# Replacements in an antibody Fv designed against a four helix bundle protein

The target was a bacterial four helix bundle protein.

Target sequence (residues named without a prefix): MFGFERLNLWKKSMSFVEEIYKISKSFPKEETFGVKMQIRRASISIVLNIAEGSGRKSKKEFSHFLTMAYGSLCEVISLLKICLTQKYISNKVYIKLYEKGEEIAKMLSGTKSKIFHSQLSTLNSKYKTSISQLSTLNSKLK

Starting Fv (heavy chain H: and light chain L:, each numbered sequentially): VH: EVQLVESGGGLVQPGGSLRLSCAASGFNIRYSIIHWVRQAPGKGLEWVASIEPFFGDTYYADSVKGRFTISADTSKNTAYLQMNSLRAEDTAVYYCARLVPGTPDFYWGQGTLVTVSS VL: DIQMTQSPSSLSASVGDRVTITCRASQSVSSYLAWYQQKPGKAPKLLIYSASSLASGVPSRFSGSRSGTDFTLTISSLQPEDFATYYCQQLKSAPATFGQGTKVEIK

Structure prediction before any mutation:
């Protein structure tokens, strides 16, 4: 089992892809390579960016891939609005998927926030250590 | 450096069978769509079939439904076109292609010739 | 099925000429239309995607436009390497139909 498979973010994004598959299966034949293909491709990109980012060595790279995943999520939400306008999905389905998209957006934001606070905590630790070392030196010189 | 390389073409008698392969590199076919397009000698281009490996969906032209089967082996990064009950009108160069609408991501193989003749 | 009616089927032109090739879709394909150039014995080469977007490495003398279901490929000043067969393809619905092609020959 790869590490990204344990991430709640990845699991929720996979569930979202499965929902996109379900609703797009019934799209009209006229859209086979149009909106149907576009929304499926965009939804997969969310998952792939999360998985790729989670395998990167640096937290900066991980945060970058999470930003790309968010871009793909926005693309899916825009395509869902088009699908609603074209009546390929009901308003009830649109609202459900919109809410799932918002949940994923919050998880992407929360994951990026954890990366930032970890970096800030590391910098604060180094700063405190430097002050402590200076204080110790002053004390010994007395 | 996306590449698609077709193989498996050749001479076959009417009613025979042949399997074409499309070996992909530079991208993962699991998360992609692969098309087969054919061109009869001196004629235009004709879409034949498509596969979306991740979702498991396949699509066929009416002229080949029930006779051709498109498939993929994602572990080998290769798509296949199984052609059964071949007819003279199936004689063509067969291309595999990745064609992504709305993007510049259009890649074609060099083609493999299938000749159906007595 | 969406039919793509391409015209003309062939044309003769001189180097430097402005060449216009048209495709008409039997119903809306939105902007899901590609133009290809094909030389004998070679795979098709993408020129235009999304009806009007120039593919990478394609000279700026090529352009595409859309008016409803009518699509146009224009070569502003024909060059010796442009003598080839040109195809449009709709990529909205299955079957992903092509026009019948336009052969551009030297006059």
């Amino acid at each position: 089992m790869f590490g990204f498979e344990r991430l709640n973010l990845w699991k929720k994004s996979m569930s979202f892809v499965e929902e996109i598959y379900k609703i797009s299966k019934s799209f009209p034949k006229e859209e086979t390579f149009g909106v149907k293909m576009q929304i499926r491709r965009a939804s997969i990109s969310i998952v792939l960016n999360i998985a790729e980012g989670s395998g990167r060595k640096s937290k900066k790279e991980f945060s970058h891939f999470l930003t790309m995943a968010y871009g793909s999520l926005c693309e899916v939400i825009s395509l869902l609005k088009i699908c609603l306008t074209q009546k390929y999905i009901s308003n009830k389905v649109y609202i459900k998927l919109y809410e799932k998209g918002e949940e994923i957006a919050k998880m992407l934001s929360g994951t990026k926030s954890k990366i930032f606070h970890s970096q800030l905590s590391t910098l604060n630790s180094k700063y405190k250590t430097s002050i402590s070392q200076l204080s110790t030196l002053n004390s010994k010189l007395k | 450096e996306v590449q698609l390389v077709e193989s498996g073409g050749g001479l076959v008698q009417p009613g025979g069978s042949l399997r074409l392969s499309c070996a992909a590199s530079g991208f993962n076919i699991r998360y992609s769509i692969i098309h087969w397009v054919r061109q009869a000698p001196g004629k235009g281009l004709e879409w034949v079939a498509s596969i979306e490996p991740f979702f498991g969906d396949t699509y066929y032209a009416d002229s080949v439904k029930g006779r051709f089967t498109i498939s993929a082996d994602t572990s080998k990064n290769t798509a296949y076109l199984q052609m059964n009950s071949l007819r003279a009108e199936d004689t063509a160069v067969y291309y595999c292609a990745r064609l992504v609408p709305g993007t510049p991501d259009f890649y074609w193989g060099q083609g493999t010739l299938v000749t159906v003749s007595s | 099925d969406i039919q793509m009616t391409q015209s003309p089927s062939s044309l003769s032109a001189s180097v430097g000429d402005r060449v216009t090739i048209t495709c008409r879709a039997s119903q809306s394909v939105s902007s899901y239309l590609a133009w290809y150039q094909q030389k004998p014995g070679k795979a098709p080469k993408l020129l235009i995607y999304s009806a009007s977007s120039l593919a990478s490495g394609v000279p700026s003398r090529f352009s595409g436009s859309r008016s409803g279901t009518d699509f146009t490929l224009t070569i502003s000043s024909l060059q010796p390497e442009d003598f080839a067969t040109y195809y449009c393809q709709q990529l909205k619905s299955a079957p992903a139909t092509f026009g019948q092609g336009t052969k551009v020959e030297i006059k």

All structures and binding effects described here, however plausible, were predicted rather than measured.

## 1. Variant at H:52, H:54 and H:101

H:Glu52Asp + H:Phe54Tyr + H:Pro101Leu came out behind the starting design in the prediction. In CDR-H2, the shorter H:Asp52 kept the salt bridge to target Arg40, but H:Tyr54 only grazed Met14 and Val17, whereas phenylalanine had packed against Val17 and Ile44. In CDR-H3, H:Pro101 had rested on Phe33, while leucine lay against Gly34 and Gln38 instead. The unchanged H:Ile33 also lost contact with Phe33.

Looser packing at these hydrophobic sites may have caused the setback, although the replacements were not tested separately. The starting design remained the parent sequence, the one from which further variants were made.

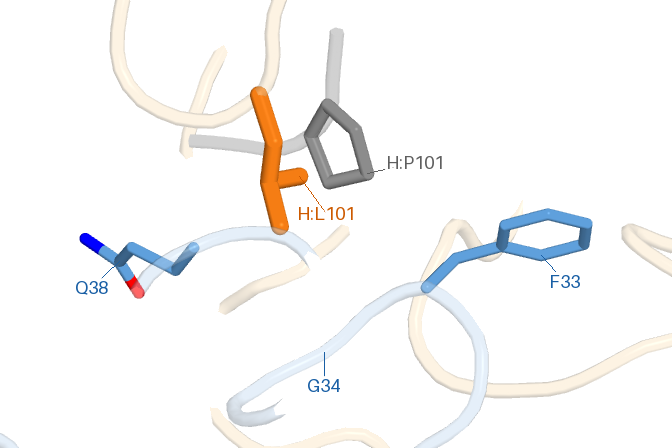
H:Pro101Leu, with the old side chain in gray, the new one in orange and target residues Phe33, Gly34 and Gln38 in blue. The close-ups each come from a single predicted structure, whose polar contacts are dashed; the text goes by what most predictions agree on, which may be fewer bonds.

## 2. Variant at H:57 and L:94

With H:Asp57Val + L:Ala94Ile, the variant fell far behind the parent sequence in the prediction. It could not be placed reliably on the target, so only the former contacts offered an explanation. H:Asp57 in CDR-H2 had formed a salt bridge with Arg40, which valine cannot do. L:Ala94 in CDR-L3 had fitted against Thr32 and Phe33, where a bulky, branched isoleucine may have lacked room.

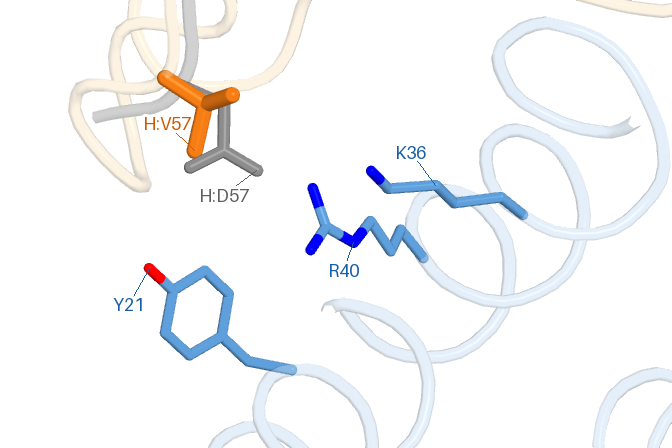
H:Asp57Val near target Tyr21, Lys36 and Arg40, with the variant superimposed on the earlier design's pose.

## 3. Variant at L:91 and L:92

The CDR-L3 pair L:Leu91Tyr + L:Lys92Ser came out far behind in the prediction and gave no dependable binding mode. L:Leu91 had made only marginal contact with Phe33 and Gly34. L:Lys92 had lain along Glu30 and Glu31, formed a salt bridge with Glu31, and made backbone hydrogen bonds to the main chain of Thr32, Phe33 and Gly34.

Serine could in principle keep the backbone bonds, but it lacks the charge and reach that suited this acidic target loop. The larger tyrosine next door may also have disturbed the fit.

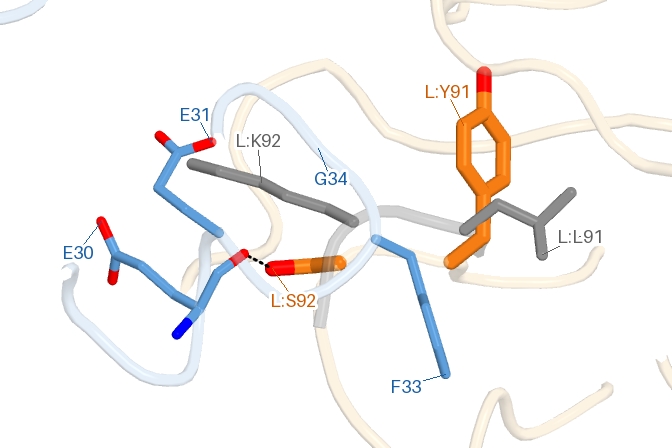
L:Leu91Tyr + L:Lys92Ser beside target Glu30, Glu31, Phe33 and Gly34.

## 4. Variant at H:31, H:54 and H:55

H:Tyr31Phe + H:Phe54Glu + H:Phe55Tyr left the variant far behind in the prediction, with its orientation on the target uncertain. The original aromatic residues had covered a largely nonpolar helical surface. H:Tyr31 of CDR-H1 had contacted Ile44 and Leu48, while in CDR-H2, H:Phe54 had met Val17 and Ile44, and H:Phe55 had met Val17, Tyr21, Arg40 and Ile44.

Placing a carboxylate against valine and isoleucine was chemically the most drastic change, since burying an unpaired charge is costly. Its effect could not be separated from the hydroxyl removed at H:31 or added at H:55.

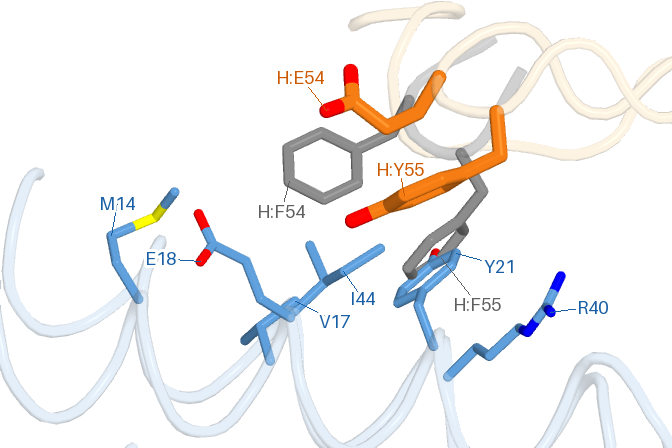
H:Phe54Glu + H:Phe55Tyr with target Met14, Val17, Glu18, Tyr21, Arg40 and Ile44.

## 5. Variant at H:57 and H:99

H:Asp57Glu + H:Leu99Gln came out ahead in the prediction and became the parent sequence. Glutamate, longer than aspartate by one methylene, kept the salt bridge to Arg40 and also reached Lys36. Neither leucine nor glutamine at H:99 in CDR-H3 made a persistent target contact.

Elsewhere, H:Tyr59 gained packing against Met37, and both L:Ser93 and the backbone of L:Ala94 gained hydrogen bonds to the backbone of Lys29. H:Ile33 lost its packing with Phe33, as did L:Lys92 with Glu30. The added polar contacts plausibly outweighed these losses, but an indirect effect of H:Gln99 on loop shape was also possible.

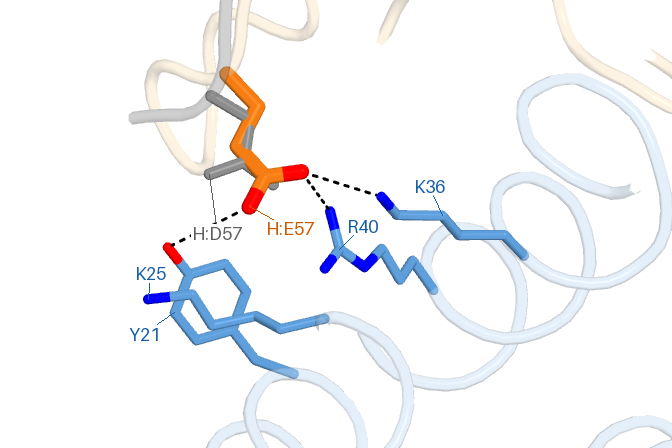
H:Asp57Glu among target Tyr21, Lys25, Lys36 and Arg40.

## 6. Variant at H:57 and H:105

Introducing H:Glu57Asp + H:Asp105Glu moved the variant ahead of the parent sequence in the prediction, and both replacements were carried forward. The restored H:Asp57 gave up Lys36, retained Arg40 and formed a salt bridge with Lys25. It also packed against Tyr21 and hydrogen-bonded to it. H:105 in CDR-H3 had no stable target contact before or after.

This variant differed from the starting design only at H:99 and H:105, so the cumulative gain could not be explained by direct contacts of the altered residues. They may have adjusted how the loops were presented. Neither acid at H:57 was shown to be intrinsically better.

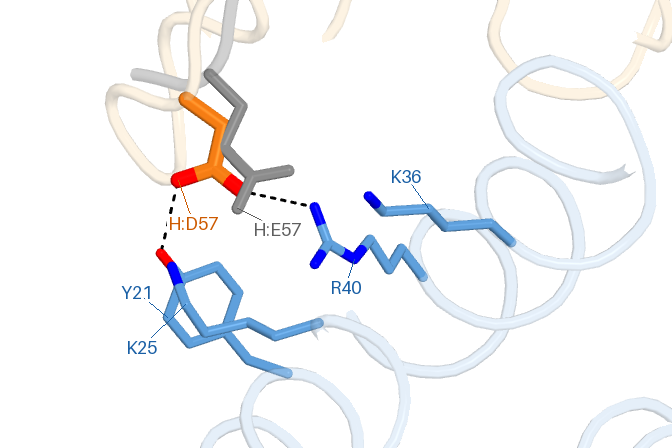
H:Glu57Asp with target Tyr21, Lys25, Lys36 and Arg40.

## 7. Variant at H:29, H:33 and L:32

The variant bearing H:Ile29Leu + H:Ile33Leu + L:Tyr32Phe came out ahead in the prediction and was adopted as the parent sequence. In CDR-H1, neither residue at H:29 engaged the target consistently. H:Leu33 contacted both Phe33 and Met37, whereas isoleucine had reached only Met37. In CDR-L1, L:Phe32 kept the ring's packing against Gly34 and Gln38 but lost the hydrogen bond to Gln38. H:Pro101 gained a backbone hydrogen bond to Arg41.

The different branching of leucine may have filled the space beside Phe33 better, although no variant isolated it. The hydrogen bond to Gln38 appeared dispensable in this combination.

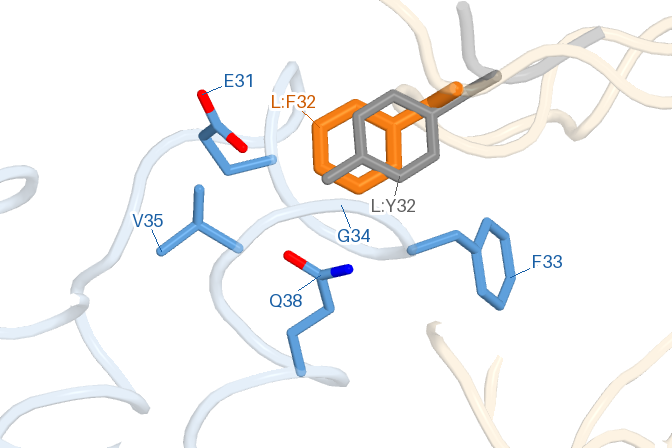
L:Tyr32Phe next to target Glu31, Phe33, Gly34, Val35 and Gln38.

## 8. Variant at H:52, L:32 and L:94

H:Glu52Tyr + L:Phe32Thr + L:Ala94His finished far behind in the prediction, and no trustworthy complex emerged. H:Glu52 had paired with Arg40 and leaned on Met37, and tyrosine removed its charge while adding bulk. Threonine at L:32 lacked the ring that had covered Gly34 and Gln38. Histidine may have crowded L:94, where alanine had sat against Thr32 and Phe33 with its backbone bonded to that of Lys29. Any of these changes could have contributed.

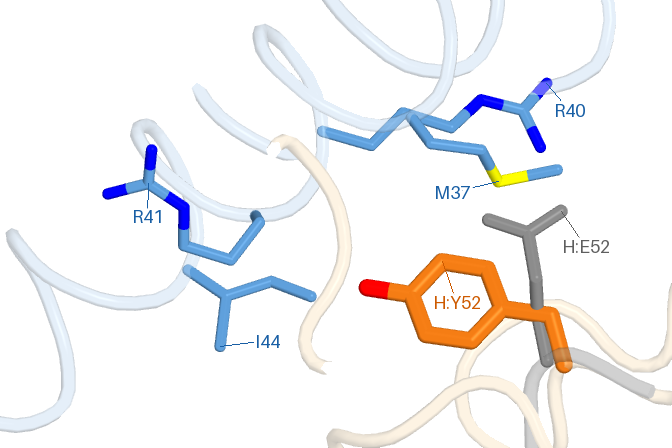
H:Glu52Tyr overlaid on the earlier design's pose, near target Met37, Arg40, Arg41 and Ile44.

## 9. Variant at H:31, L:32 and L:92

After H:Tyr31Trp + L:Phe32Thr + L:Lys92Asn, the prediction put the variant far behind the parent sequence, without a well-defined pose. Tryptophan remained aromatic but may have been too large for the place H:Tyr31 had occupied against Ile44 and Leu48. The light chain lost both the ring over Gly34 and Gln38 and the positive charge facing Glu31, which could have loosened its modelled hold on the target loop.

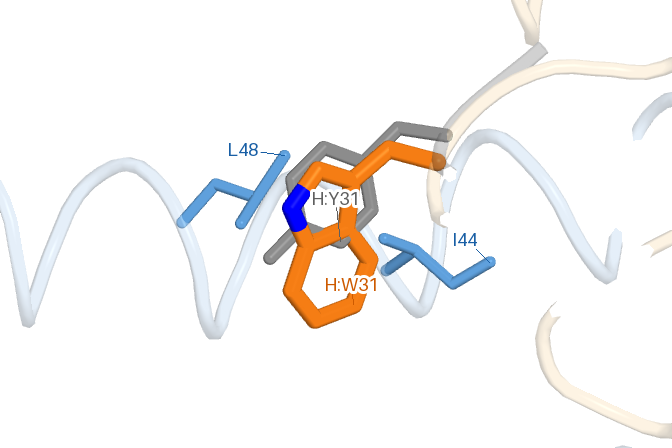
H:Tyr31Trp beside target Ile44 and Leu48, with the variant placed in the earlier design's pose.

## 10. Variant at H:52 and L:32

H:Glu52Leu + L:Phe32Tyr came out far behind in the prediction and could not be positioned with confidence. Leucine might have preserved nonpolar contact with Met37, but not the salt bridge to Arg40. Tyrosine at L:32 had packed against Gly34 and Gln38 in earlier parent sequences, so loss of the H:52 charge seemed the likelier cause, although it was not tested alone.

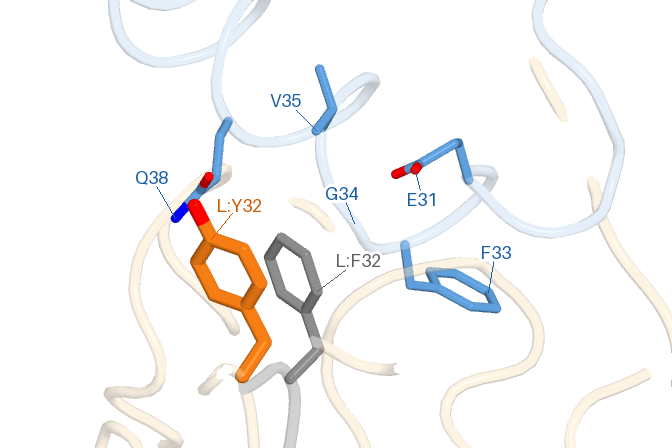
L:Phe32Tyr superimposed on the earlier design's pose, with target Glu31, Phe33, Gly34, Val35 and Gln38.

## 11. Variant at H:100, L:32 and L:94

Combining H:Val100Gln + L:Phe32Ser + L:Ala94Glu put the variant far behind in the prediction and left its binding mode unresolved. H:Val100 in CDR-H3 had only brushed Arg41 in the parent sequence, so little direct contact was at stake there. Serine removed the aromatic surface facing Gly34 and Gln38. Glutamate introduced a long, charged side chain where L:Ala94 had nestled against Thr32 and Phe33, possibly also straining the backbone bond to Lys29.

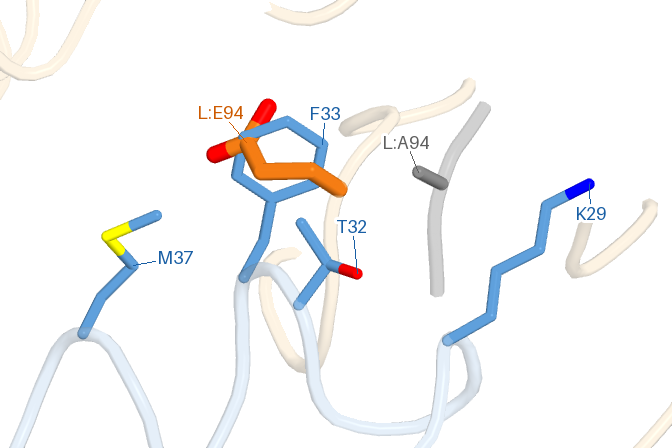
L:Ala94Glu set into the earlier design's pose, near target Lys29, Thr32, Phe33 and Met37.

## 12. Variant at H:52, L:32 and L:94

H:Glu52Leu + L:Phe32Tyr + L:Ala94Glu also trailed far behind the parent sequence in the prediction, with no reliable placement. It amounted to variant 10 with glutamate added at L:94. That acid, introduced beside Thr32 and Phe33, evidently did not make up for the one removed opposite Arg40. Because variant 10 was already far behind, the result said little about the cost of L:Ala94Glu itself.

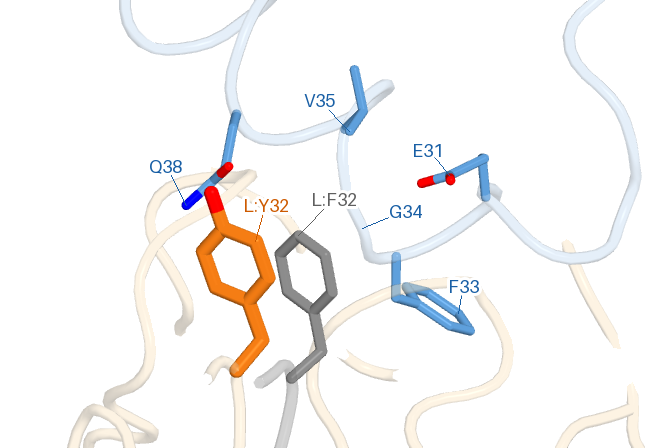
L:Phe32Tyr near target Glu31, Phe33, Gly34, Val35 and Gln38, with this variant overlaid on the earlier design's pose.

## 13. Variant at H:54 and H:59

The CDR-H2 replacements H:Phe54Met + H:Tyr59Thr came out far behind in the prediction, and the Fv adopted a different pose. H:Phe54 had rested on Ile44, whereas methionine lay against Lys87. H:Tyr59 had packed against Thr32 and Met37 and hydrogen-bonded to Lys36, while the much shorter threonine made no lasting target contact. The shift suggested that one or both rings had helped to fix the orientation of the Fv.

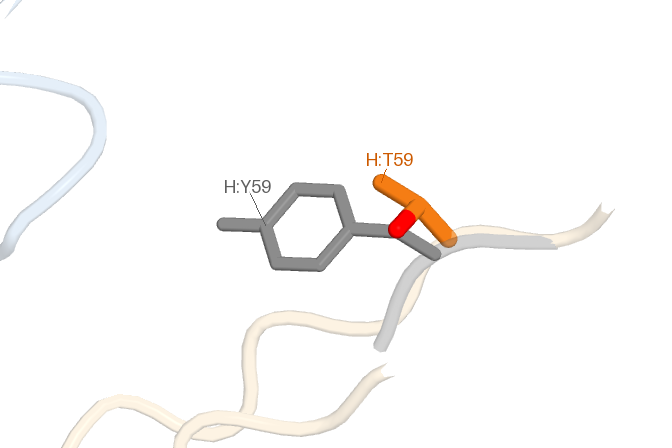
H:Tyr59Thr with the old binder superimposed on the new pose, where no target residue was close enough to be drawn.

## 14. Variant at H:31 and H:57

With H:Tyr31Gly + H:Asp57Gln, the variant landed far behind in the prediction and yielded no convincing complex. Glycine removed the side chain that had covered Ile44 and Leu48 and may have made CDR-H1 more flexible. Glutamine might still have hydrogen-bonded to Tyr21, as H:Asp57 had, but could not form the salt bridge with Arg40. Like variant 2, this was consistent with a preference for an acid at H:57, though both variants carried another replacement.

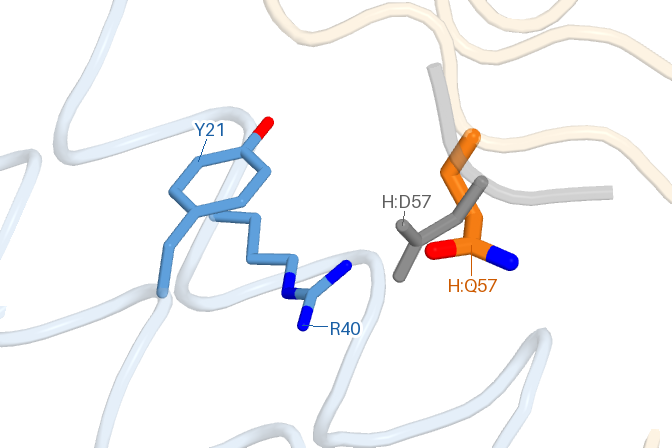
H:Asp57Gln beside target Tyr21 and Arg40.

## 15. Variant at L:91 and L:93

L:Leu91Lys + L:Ser93Tyr came out far behind the parent sequence in the prediction, and its contacts could not be assigned reliably. Lysine brought a charge to a position at the edge of Phe33 and Gly34, where it may have been partly buried. Tyrosine replaced a small serine that had fitted against Glu30. Either could have disrupted the close backbone pairing between CDR-L3 and the target loop.

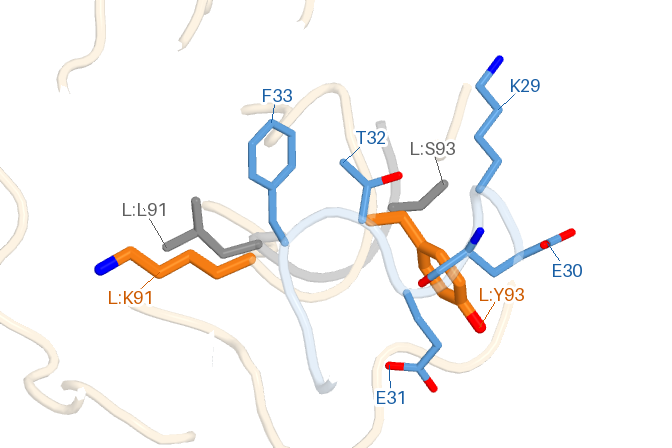
L:Leu91Lys + L:Ser93Tyr laid over the earlier design's pose, with target Lys29, Glu30, Glu31, Thr32 and Phe33.

## Final design and predicted preferences of the target

Variant 7 was the best overall and came out far ahead of the starting design in the prediction, with a confidently modelled interface. Its net replacements were H:Ile29Leu + H:Ile33Leu + H:Leu99Gln + H:Asp105Glu + L:Tyr32Phe.

Final Fv: VH: EVQLVESGGGLVQPGGSLRLSCAASGFNLRYSLIHWVRQAPGKGLEWVASIEPFFGDTYYADSVKGRFTISADTSKNTAYLQMNSLRAEDTAVYYCARQVPGTPEFYWGQGTLVTVSS VL: DIQMTQSPSSLSASVGDRVTITCRASQSVSSFLAWYQQKPGKAPKLLIYSASSLASGVPSRFSGSRSGTDFTLTISSLQPEDFATYYCQQLKSAPATFGQGTKVEIK

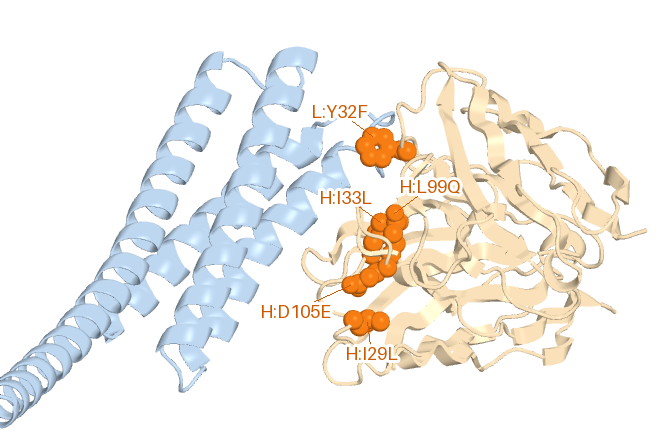
The final complex, with the target in pale blue, the Fv in pale orange and the side chains that differed from the start as orange spheres.

The predictions favored a binder that enclosed target Phe33, here with H:Leu33, H:His35, H:Trp47, H:Ser50, L:Ala94 and L:Ala96. Along the surrounding loop, they favored backbone hydrogen bonds from L:92 and L:94, lysine at L:92 opposite Glu31, aspartate at L:1 opposite Lys29, and an aromatic ring at L:32 over Gly34 and Gln38. On the helices, they favored acids at H:52 and H:57 around Arg40 and aromatic residues at H:31, H:54 and H:55 across Val17, Tyr21, Ile44 and Leu48. H:Tyr59 spanned Thr32, Lys36 and Met37, and H:Pro101 engaged Arg41.

Because replacements were always combined, the evidence for any single position was indirect. The predicted gains came with conservative changes at the interface, accompanied by changes at loop positions that lacked steady target contact. On that evidence, the changes to avoid were neutralizing H:52, H:57 or L:92, removing the contacting aromatic rings, placing charges against nonpolar surface, and enlarging L:91, L:93 or L:94 beside the target loop.